A tryptophan carried on a loop was the most distinctive residue of the site studied on the target, a peptidase inhibitor family I36 protein from Streptomyces. A 64-residue minibinder against this site was mutated in successive steps, each applied to the best design so far, termed the parent sequence. No laboratory measurements were made; both the structures and the effects of the mutations were computed.

Target sequence: MAANIVDLGHGDSVRLVVPGEKYVRDLATTRGPVTSSTAAHVCPTGDFCAYTAVNYGGREQRMGPCGKHPLDGSGWSGAGSWYNNQTQSWMVATMWGKNGEFVYRDNGPGSHDTHGNWAKVWSITNC

Starting binder sequence: NERRERRFSQALFELLLEATSKRESERVVEAFAARHGLSVKEVVRRFLSFNRRHTGELFGGPNR

In silico complex, binder last:
């Protein structure tokens, strides 16, 4: 497990931003801050990834196994981003509110939003 | 018929929400396709087409 990745159990993990940096990176393979976002390079194949800042910036929560994944920690109160990098074409991700109300559902793998809004979202069912 | 497409897509979506692994979700789609006499490709095409038309609206919220 890389030093900036926290395992949440149940197949989820969080990749932390190095303090002072805008974008997550793989600490083992990068030598300094990433200066631009390329979501296809950072969200692992097979995961749905949610980001606390726009354009795939901020903290990354990776959601692998099918199920309902609560958004972990703080930072989910405003603008953010997400990328559906799952492999099976039917795997639409559904975003739920605090009381389980529907907020949004994407169009499956390849879907993304560089300027999403987390204000009403508490959890995501990735499959 | 949009009402028919809603029932079709909602039925599949509700089954998919219960899947606890990617393998199980595949079995759900395959069984659904077989039950309807359709290919998996056609099931997925209809499902995603309905989903795109209704982005922001949902069939089958969490309190079913």
């Amino acid at each position: 497990m890389a030093a900036n990745i926290v395992d949440l159990g149940h197949g989820d993990s969080v990749r932390l931003v190095v303090p002072g940096e805008k974008y997550v990176r793989d600490l083992a393979t990068t030598r300094g801050p990433v200066t631009s976002s390329t979501a296809a390079h950072v969200c692992p194949t097979g995961d749905f990834c949610a980001y606390t800042a726009v354009n795939y910036g901020g903290r990354e929560q990776r959601m692998g196994p099918c199920g309902k994944h609560p958004l972990d920690g703080s930072g989910w109160s405003g603008a953010g981003s997400w990328y559906n990098n799952q492999t099976q074409s039917w795997m639409v991700a559904t975003m739920w509110g605090k009381n389980g109300e529907f907020v949004y559902r994407d169009n499956g793998p390849g879907s993304h939003d560089t300027h999403g809004n987390w204000a009403k979202v508490w959890s995501i069912t990735n499959c | 018929n949009e009402r028919r497409e809603r029932r079709f897509s909602q039925a599949l979506f509700e089954l998919l929400l219960e899947a606890t692994s990617k393998r199980e979700s595949e079995r759900v789609v395959e069984a659904f396709a077989a039950r309807h006499g359709l290919s998996v490709k056609e099931v997925v095409r209809r499902f995603l087409s309905f989903n795109r038309r209704h982005t922001g609206e949902l069939f089958g919220g969490p309190n079913r």

In the starting model, target Trp90 was surrounded by binder Leu16 from helix 1, Glu26 and Val29 from helix 2, and Val44 from helix 3, and it formed a hydrogen bond with binder Ser25. Binder Lys22 hydrogen-bonded to the backbone of target Gly46 and Gly64, and binder Asn51 to target Arg105, Asn107 and the backbone of Asp106.

## Mutant 1

L17Q with E26M weakened predicted binding. Binder residue 17, in helix 1, exchanged its contact with target Thr125 for one with Trp96, while binder Met26 lay against target Trp90 as the glutamate had. Binder Phe13 also reached target Trp96, and binder Asn51 lost its hydrogen bond to target Arg105. Replacing a packed leucine with a polar amide may have been costly, although neither mutation was tested alone.

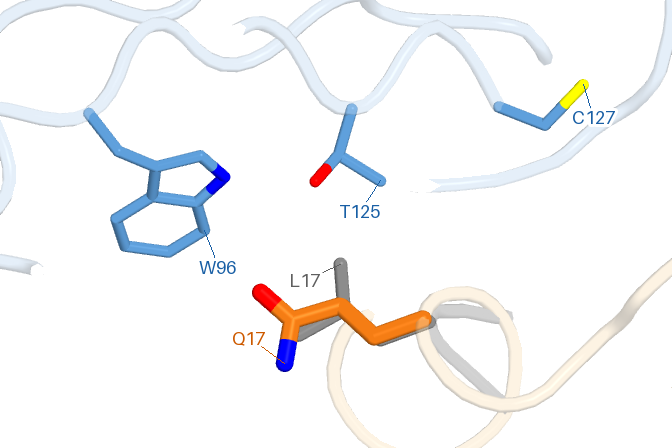
L17Q, with the old side chain in gray, the new one in orange, and target Trp96, Thr125 and Cys127 in blue. These views use one predicted model apiece and draw its polar contacts as dashes; the description keeps to bonds found in a majority of the models.

## Mutant 2

For the E26A, N51Q mutant, the computed verdict was a greatly impaired binder. No reliable pose was obtained. Alanine removed most of a side chain that had rested on target Trp90, and the extra methylene of glutamine may have displaced the amide from its partners, target Arg105 to Asn107.

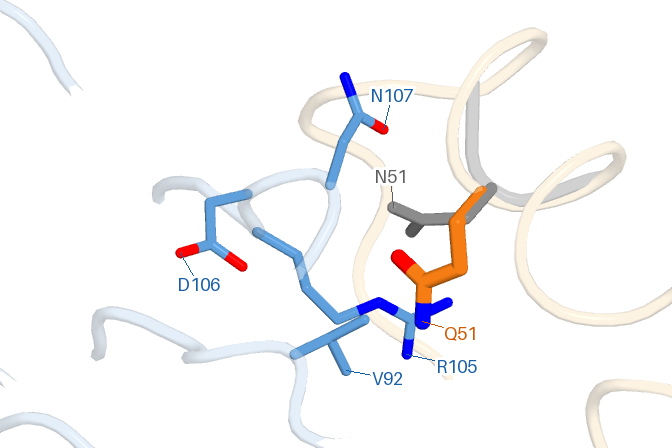
N51Q overlaid on the parent pose, with target Val92, Arg105, Asp106 and Asn107.

## Mutant 3

F13K, T20I and E57A gave a much worse predicted binder, which could not be placed with confidence. Binder Phe13 had packed against target Thr94 and Arg105, whereas the two loop residues had made little or no contact. Exchanging that ring for a charged chain was therefore the likeliest cause.

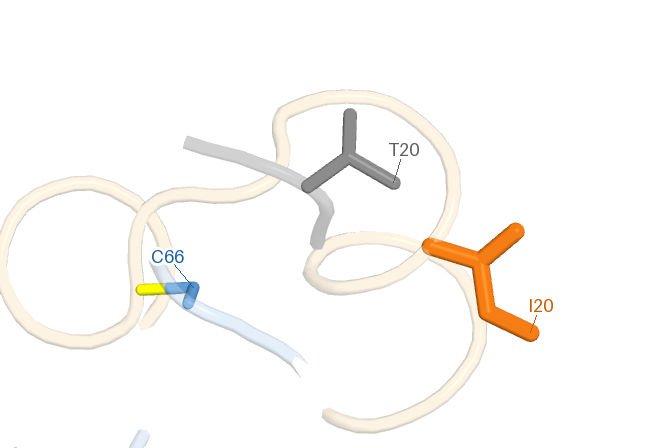
T20I overlaid on the parent pose, with target Cys66.

## Mutant 4

Once T55P, E57D and F59L were introduced, the binder was predicted to bind more tightly, and this mutant became the parent sequence. All three lay in the loop after helix 3. Binder Thr55 had touched target Tyr104, whereas Pro55 formed a backbone hydrogen bond with target Arg105. Binder Leu59 gave up the phenylalanine's contact with that arginine, and residue 57 had no steady contact in either form.

Binder Asn51 now packed against target Arg105 instead of hydrogen-bonding to it, binder Lys22 gained a hydrogen bond to target Gln86, and binder Leu48 met target Asn107. Proline restricts the backbone and may have settled the loop, but its contribution was not isolated.

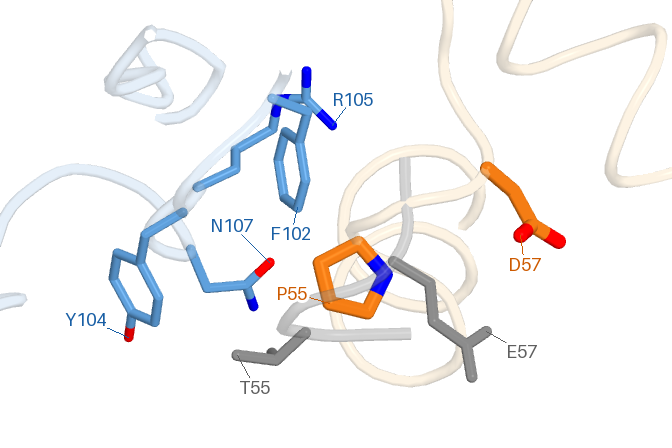
T55P and E57D, with target Phe102, Tyr104, Arg105 and Asn107.

## Mutant 5

T20R, E26M and G60K sharply weakened modelled binding. Binder residue 20 still only grazed target Pro65 and Cys66, residue 26 stayed on target Trp90, and residue 60 remained without a steady partner. Binder Leu48 lost target Asn107, while binder Phe13 gained target Val92. These small shifts did not explain so large a decline.

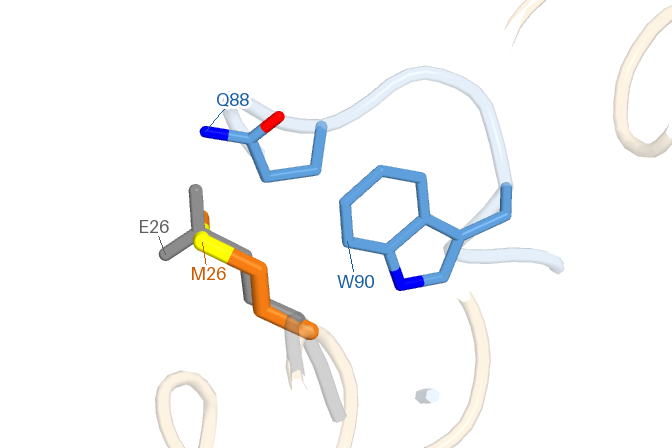
E26M, with target Gln88 and Trp90.

## Mutant 6

The prediction for T20R with F47Y was an impaired binder. In helix 3, binder Phe47 had packed against target Val92, but Tyr47 only brushed it and Trp90; binder Arg20 remained peripheral. Target Asn107 also lost its contact with binder Leu48 and its hydrogen bond to binder Asn51. The added hydroxyl may have suited the nonpolar patch poorly.

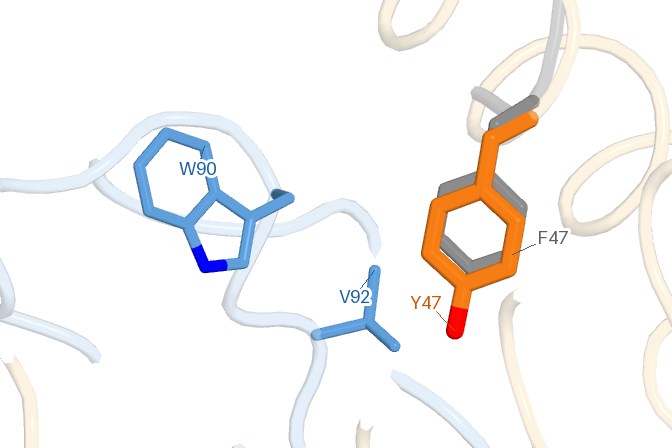
F47Y, with target Trp90 and Val92.

## Mutant 7

E26M with V44A gave a better predicted binder, and both mutations joined the parent sequence. Binder Met26 lay against target Gln88 as well as Trp90, while binder Ala44 kept target Trp90 but released Ser89. Binder Val40 now reached the tryptophan too, and binder Lys22 added packing against target Gln86 and Cys127.

The smaller alanine may have let helix 3 settle around the indole ring, with methionine supplying a flexible nonpolar cover. E26M had also appeared in mutants 1 and 5, so it did not guarantee a gain. Binder Leu48 and Asn51 lost their links to target Asn107, as in mutant 6, which suggested that these were dispensable.

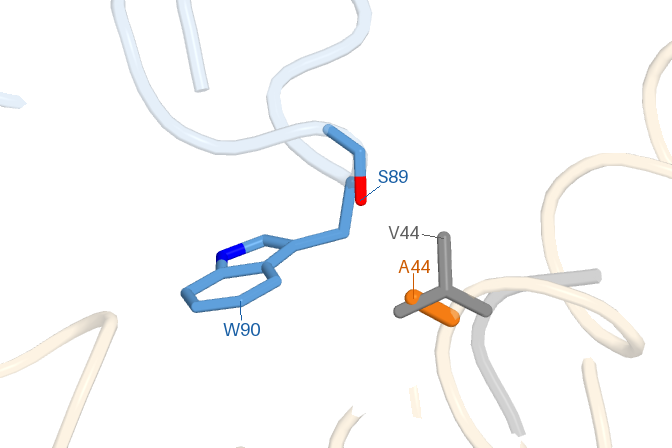
V44A, with target Ser89 and Trp90.

## Mutant 8

With M26P and L48F in place, the binder was expected to bind far more loosely, and its pose was uncertain. Proline lacks a backbone amide hydrogen and may have distorted helix 2 where it met target Gln88 and Trp90. Phenylalanine may also have been too bulky where binder Leu48 had rested on target Ser89.

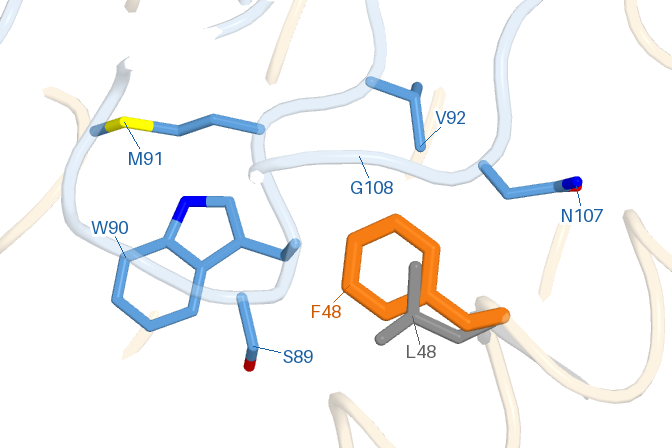
L48F overlaid on the parent pose, with target Ser89 to Val92, Asn107 and Gly108.

## Mutant 9

K22W, F47V and L59I greatly weakened predicted binding and left no dependable pose. Tryptophan could hardly have reproduced the hydrogen bonds from the lysine's amino group to target Gly46, Gly64 and Gln86, and valine offered less surface than phenylalanine to target Trp90 and Val92. Binder Leu59 had only skimmed target Phe102 and probably mattered less.

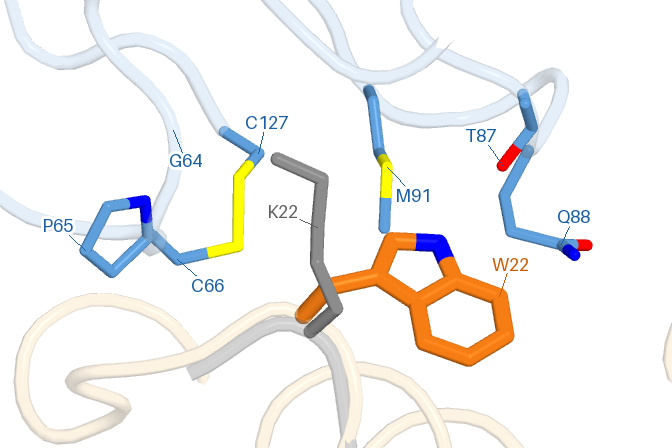
K22W overlaid on the parent pose, with target residues including Gly64, Met91 and Cys127.

## Mutant 10

The L16M, A19W, V29W mutant was computed to be a severely impaired binder, with no trustworthy placement. Binder Leu16 and Val29 had both flanked target Trp90, while binder Ala19 had lightly touched target Cys66 and Gly67 from a loop. Two new indole rings may have exceeded the space available.

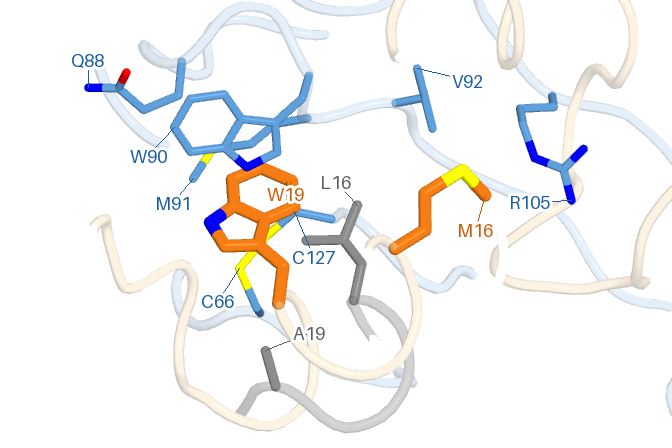
L16M and A19W overlaid on the parent pose, with target residues including Cys66, Trp90 and Met91.

## Mutant 11

V29L, L48D and R52L produced a far worse predicted binder whose position was unresolved. Leucine may have crowded target Trp90 where binder Val29 had fitted, and aspartate, a poor helix former, put a charge where binder Leu48 had met target Ser89. Binder Arg52 had made only marginal contact with target Asn107.

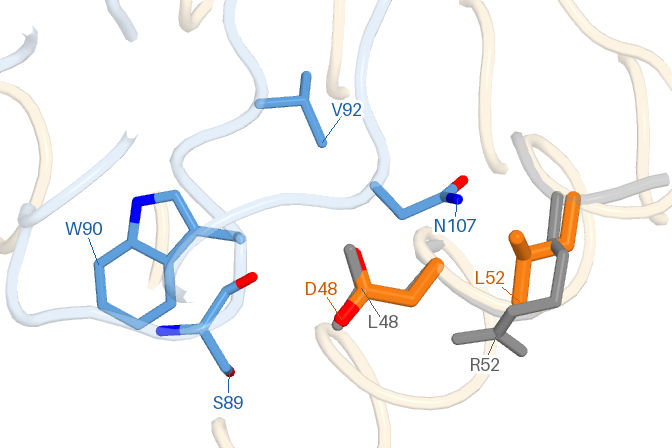
R52L and L48D overlaid on the parent pose, with target Ser89, Trp90, Val92 and Asn107.

## Mutant 12

Once K22V and M26P were introduced, the binder was predicted to hold the target much more loosely. No convincing pose emerged. Valine had no side-chain donor for target Gly46, Gly64 or Gln86, and proline again risked bending helix 2 beside target Trp90. Either change might have sufficed.

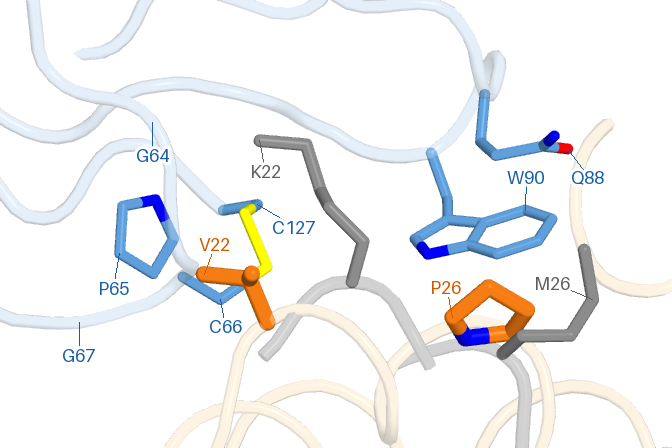
K22V and M26P overlaid on the parent pose, with target residues including Gly64, Gln88 and Trp90.

## Mutant 13

F13M with R52L strongly reduced predicted binding, and the complex could not be modelled reliably. Binder Phe13 had lain against target Arg105, and methionine may have been a poor substitute for a flat ring beside arginine. However, R52L, which removed a charge near target Asn107, was shared with mutant 11 and could not be excluded as the cause.

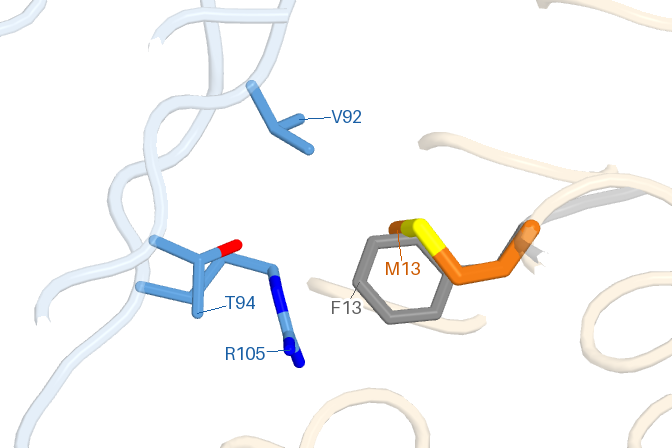
F13M overlaid on the parent pose, with target Val92, Thr94 and Arg105.

## Mutant 14

For L16R, L17Y and M26H, the computed verdict was a heavily impaired binder. Binder Arg16 stayed against target Trp90 and added a hydrogen bond to its backbone, binder Tyr17 retained target Thr125, and binder Lys22 gained target Cys66. Binder His26 kept target Trp90 but lost Gln88. The contacts did not account for the decline, although burying polar groups around the indole may have been costly.

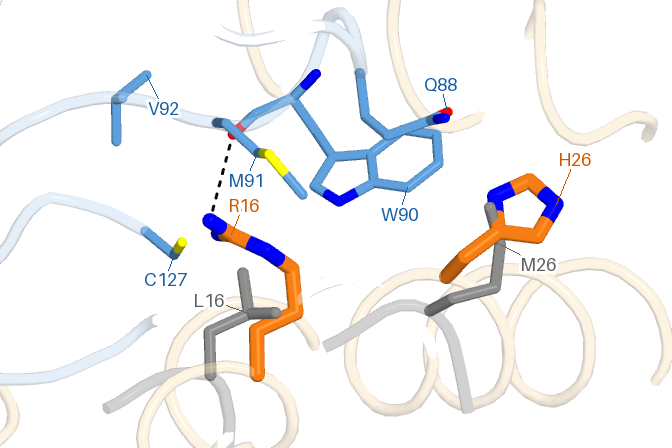
L16R and M26H, with target Gln88, Trp90, Met91, Val92 and Cys127.

## Mutant 15

S21M, K22L and L48Y made a much worse binder in the prediction, with no well-defined pose. Leucine preserved the hydrocarbon character of binder Lys22 but lacked the amino group that had bonded to the target. The larger residues replacing binder Ser21, near target Cys66, and binder Leu48, on target Ser89, may also have interfered.

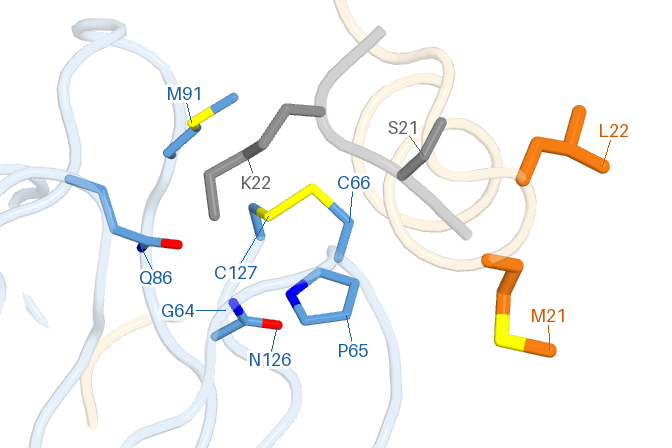
K22L and S21M overlaid on the parent pose, with target residues including Gly64, Cys66 and Gln86.

## Mutant 16

Carrying T20I and R64N, the binder was expected to bind far more weakly and could not be positioned reliably. Both loop residues had been peripheral, binder Thr20 near target Cys66 and binder Arg64 near target Trp96, so the contacts offered no explanation. Every mutant that replaced Thr20 had fared worse, possibly because it shaped the turn between helices 1 and 2.

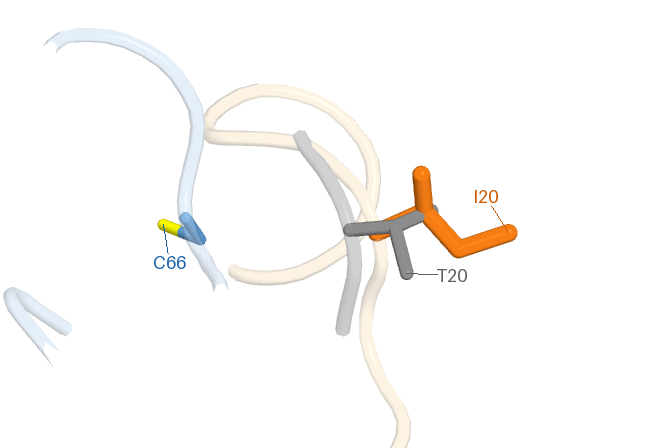
T20I overlaid on the parent pose, beside target Cys66.

## Mutant 17

V40L, L48Q and R52Q, all in helix 3, greatly weakened modelled binding. Binder Leu40 and Gln48 kept the contacts with target Trp90 and Ser89, respectively, while residue 52 lost its faint contact with target Asn107. Hydrogen bonds disappeared between binder Asn51 and target Asp106, and between binder Pro55 and target Arg105. Binder Lys22 also ceased packing against target Gln86, although binder Phe13 gained target Val92. A shift at the end of helix 3 may have been responsible.

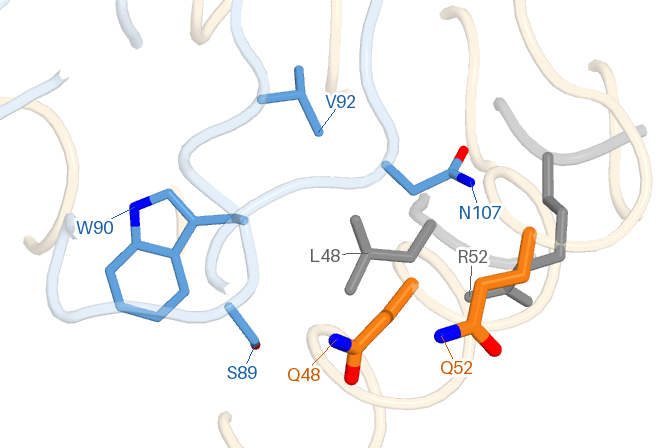
L48Q and R52Q, with target Ser89, Trp90, Val92 and Asn107.

## Mutant 18

The L16N, S25H, V29M mutant was predicted to be a greatly impaired binder, and no credible pose was found. All three positions had bordered target Trp90. Asparagine made a nonpolar contact polar, histidine replaced a small hydrogen-bonding serine with a ring, and methionine added length, which together probably disrupted the pocket.

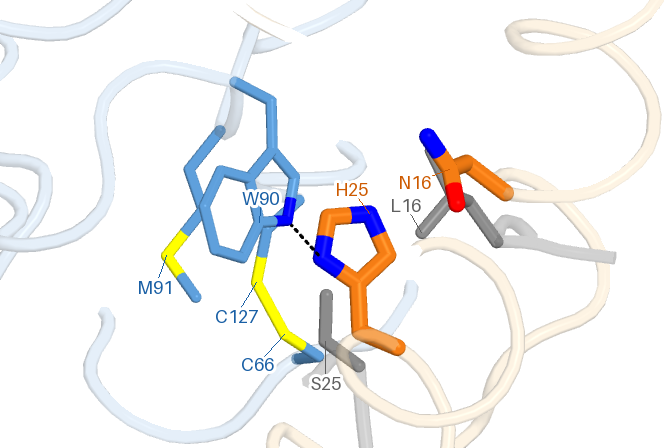
S25H and L16N, with target Cys66, Trp90, Met91 and Cys127.

## The final design

The best design was mutant 7, which combined T55P, E57D and F59L with E26M and V44A. It was predicted to bind far better than the starting sequence, and its interface was modelled with confidence.

Final binder sequence: NERRERRFSQALFELLLEATSKRESMRVVEAFAARHGLSVKEVARRFLSFNRRHPGDLLGGPNR

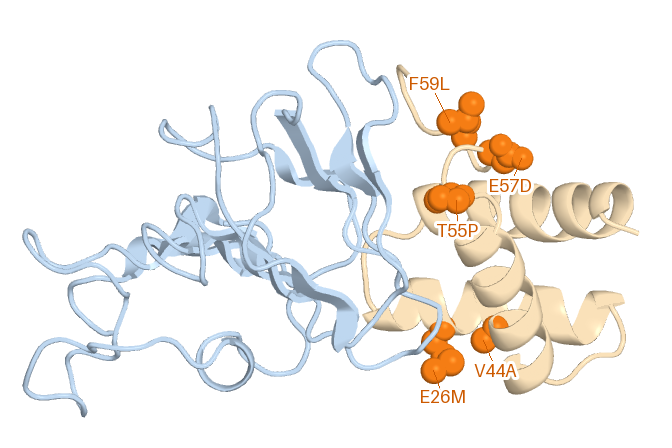
The final complex, with the target in pale blue, the binder in pale orange, and side chains differing from the start as orange spheres.

Because every mutant carried several mutations, the preferences of individual positions remained inferences. Above all, the predictions favored a close-fitting nonpolar pocket for target Trp90, built from binder Leu16, Met26, Val29, Val40, a small Ala44 and an aromatic Phe47, with Ser25 supplying a hydrogen bond. Beside it they favored lysine at binder position 22, long enough to pack against target Met91 and Cys127 and able to bond to target Gln86 and the backbone of Gly46 and Gly64.

A second patch centered on target Arg105, which was met by the ring of binder Phe13, the side chain of Asn51, and the backbone of Pro55 and Leu58. The short amide of binder Asn51 also bonded to the backbone of target Asp106, while binder Leu17 and Leu48 covered target Thr125 and Ser89, respectively.

The predictions disfavored mutants that brought bulkier or more polar residues into the tryptophan pocket, placed proline in helix 2, or replaced binder Phe13, Lys22 or Leu48. Mutants altering binder Thr20 or Arg52 also fared poorly, so a position with little target contact could not be assumed free to change.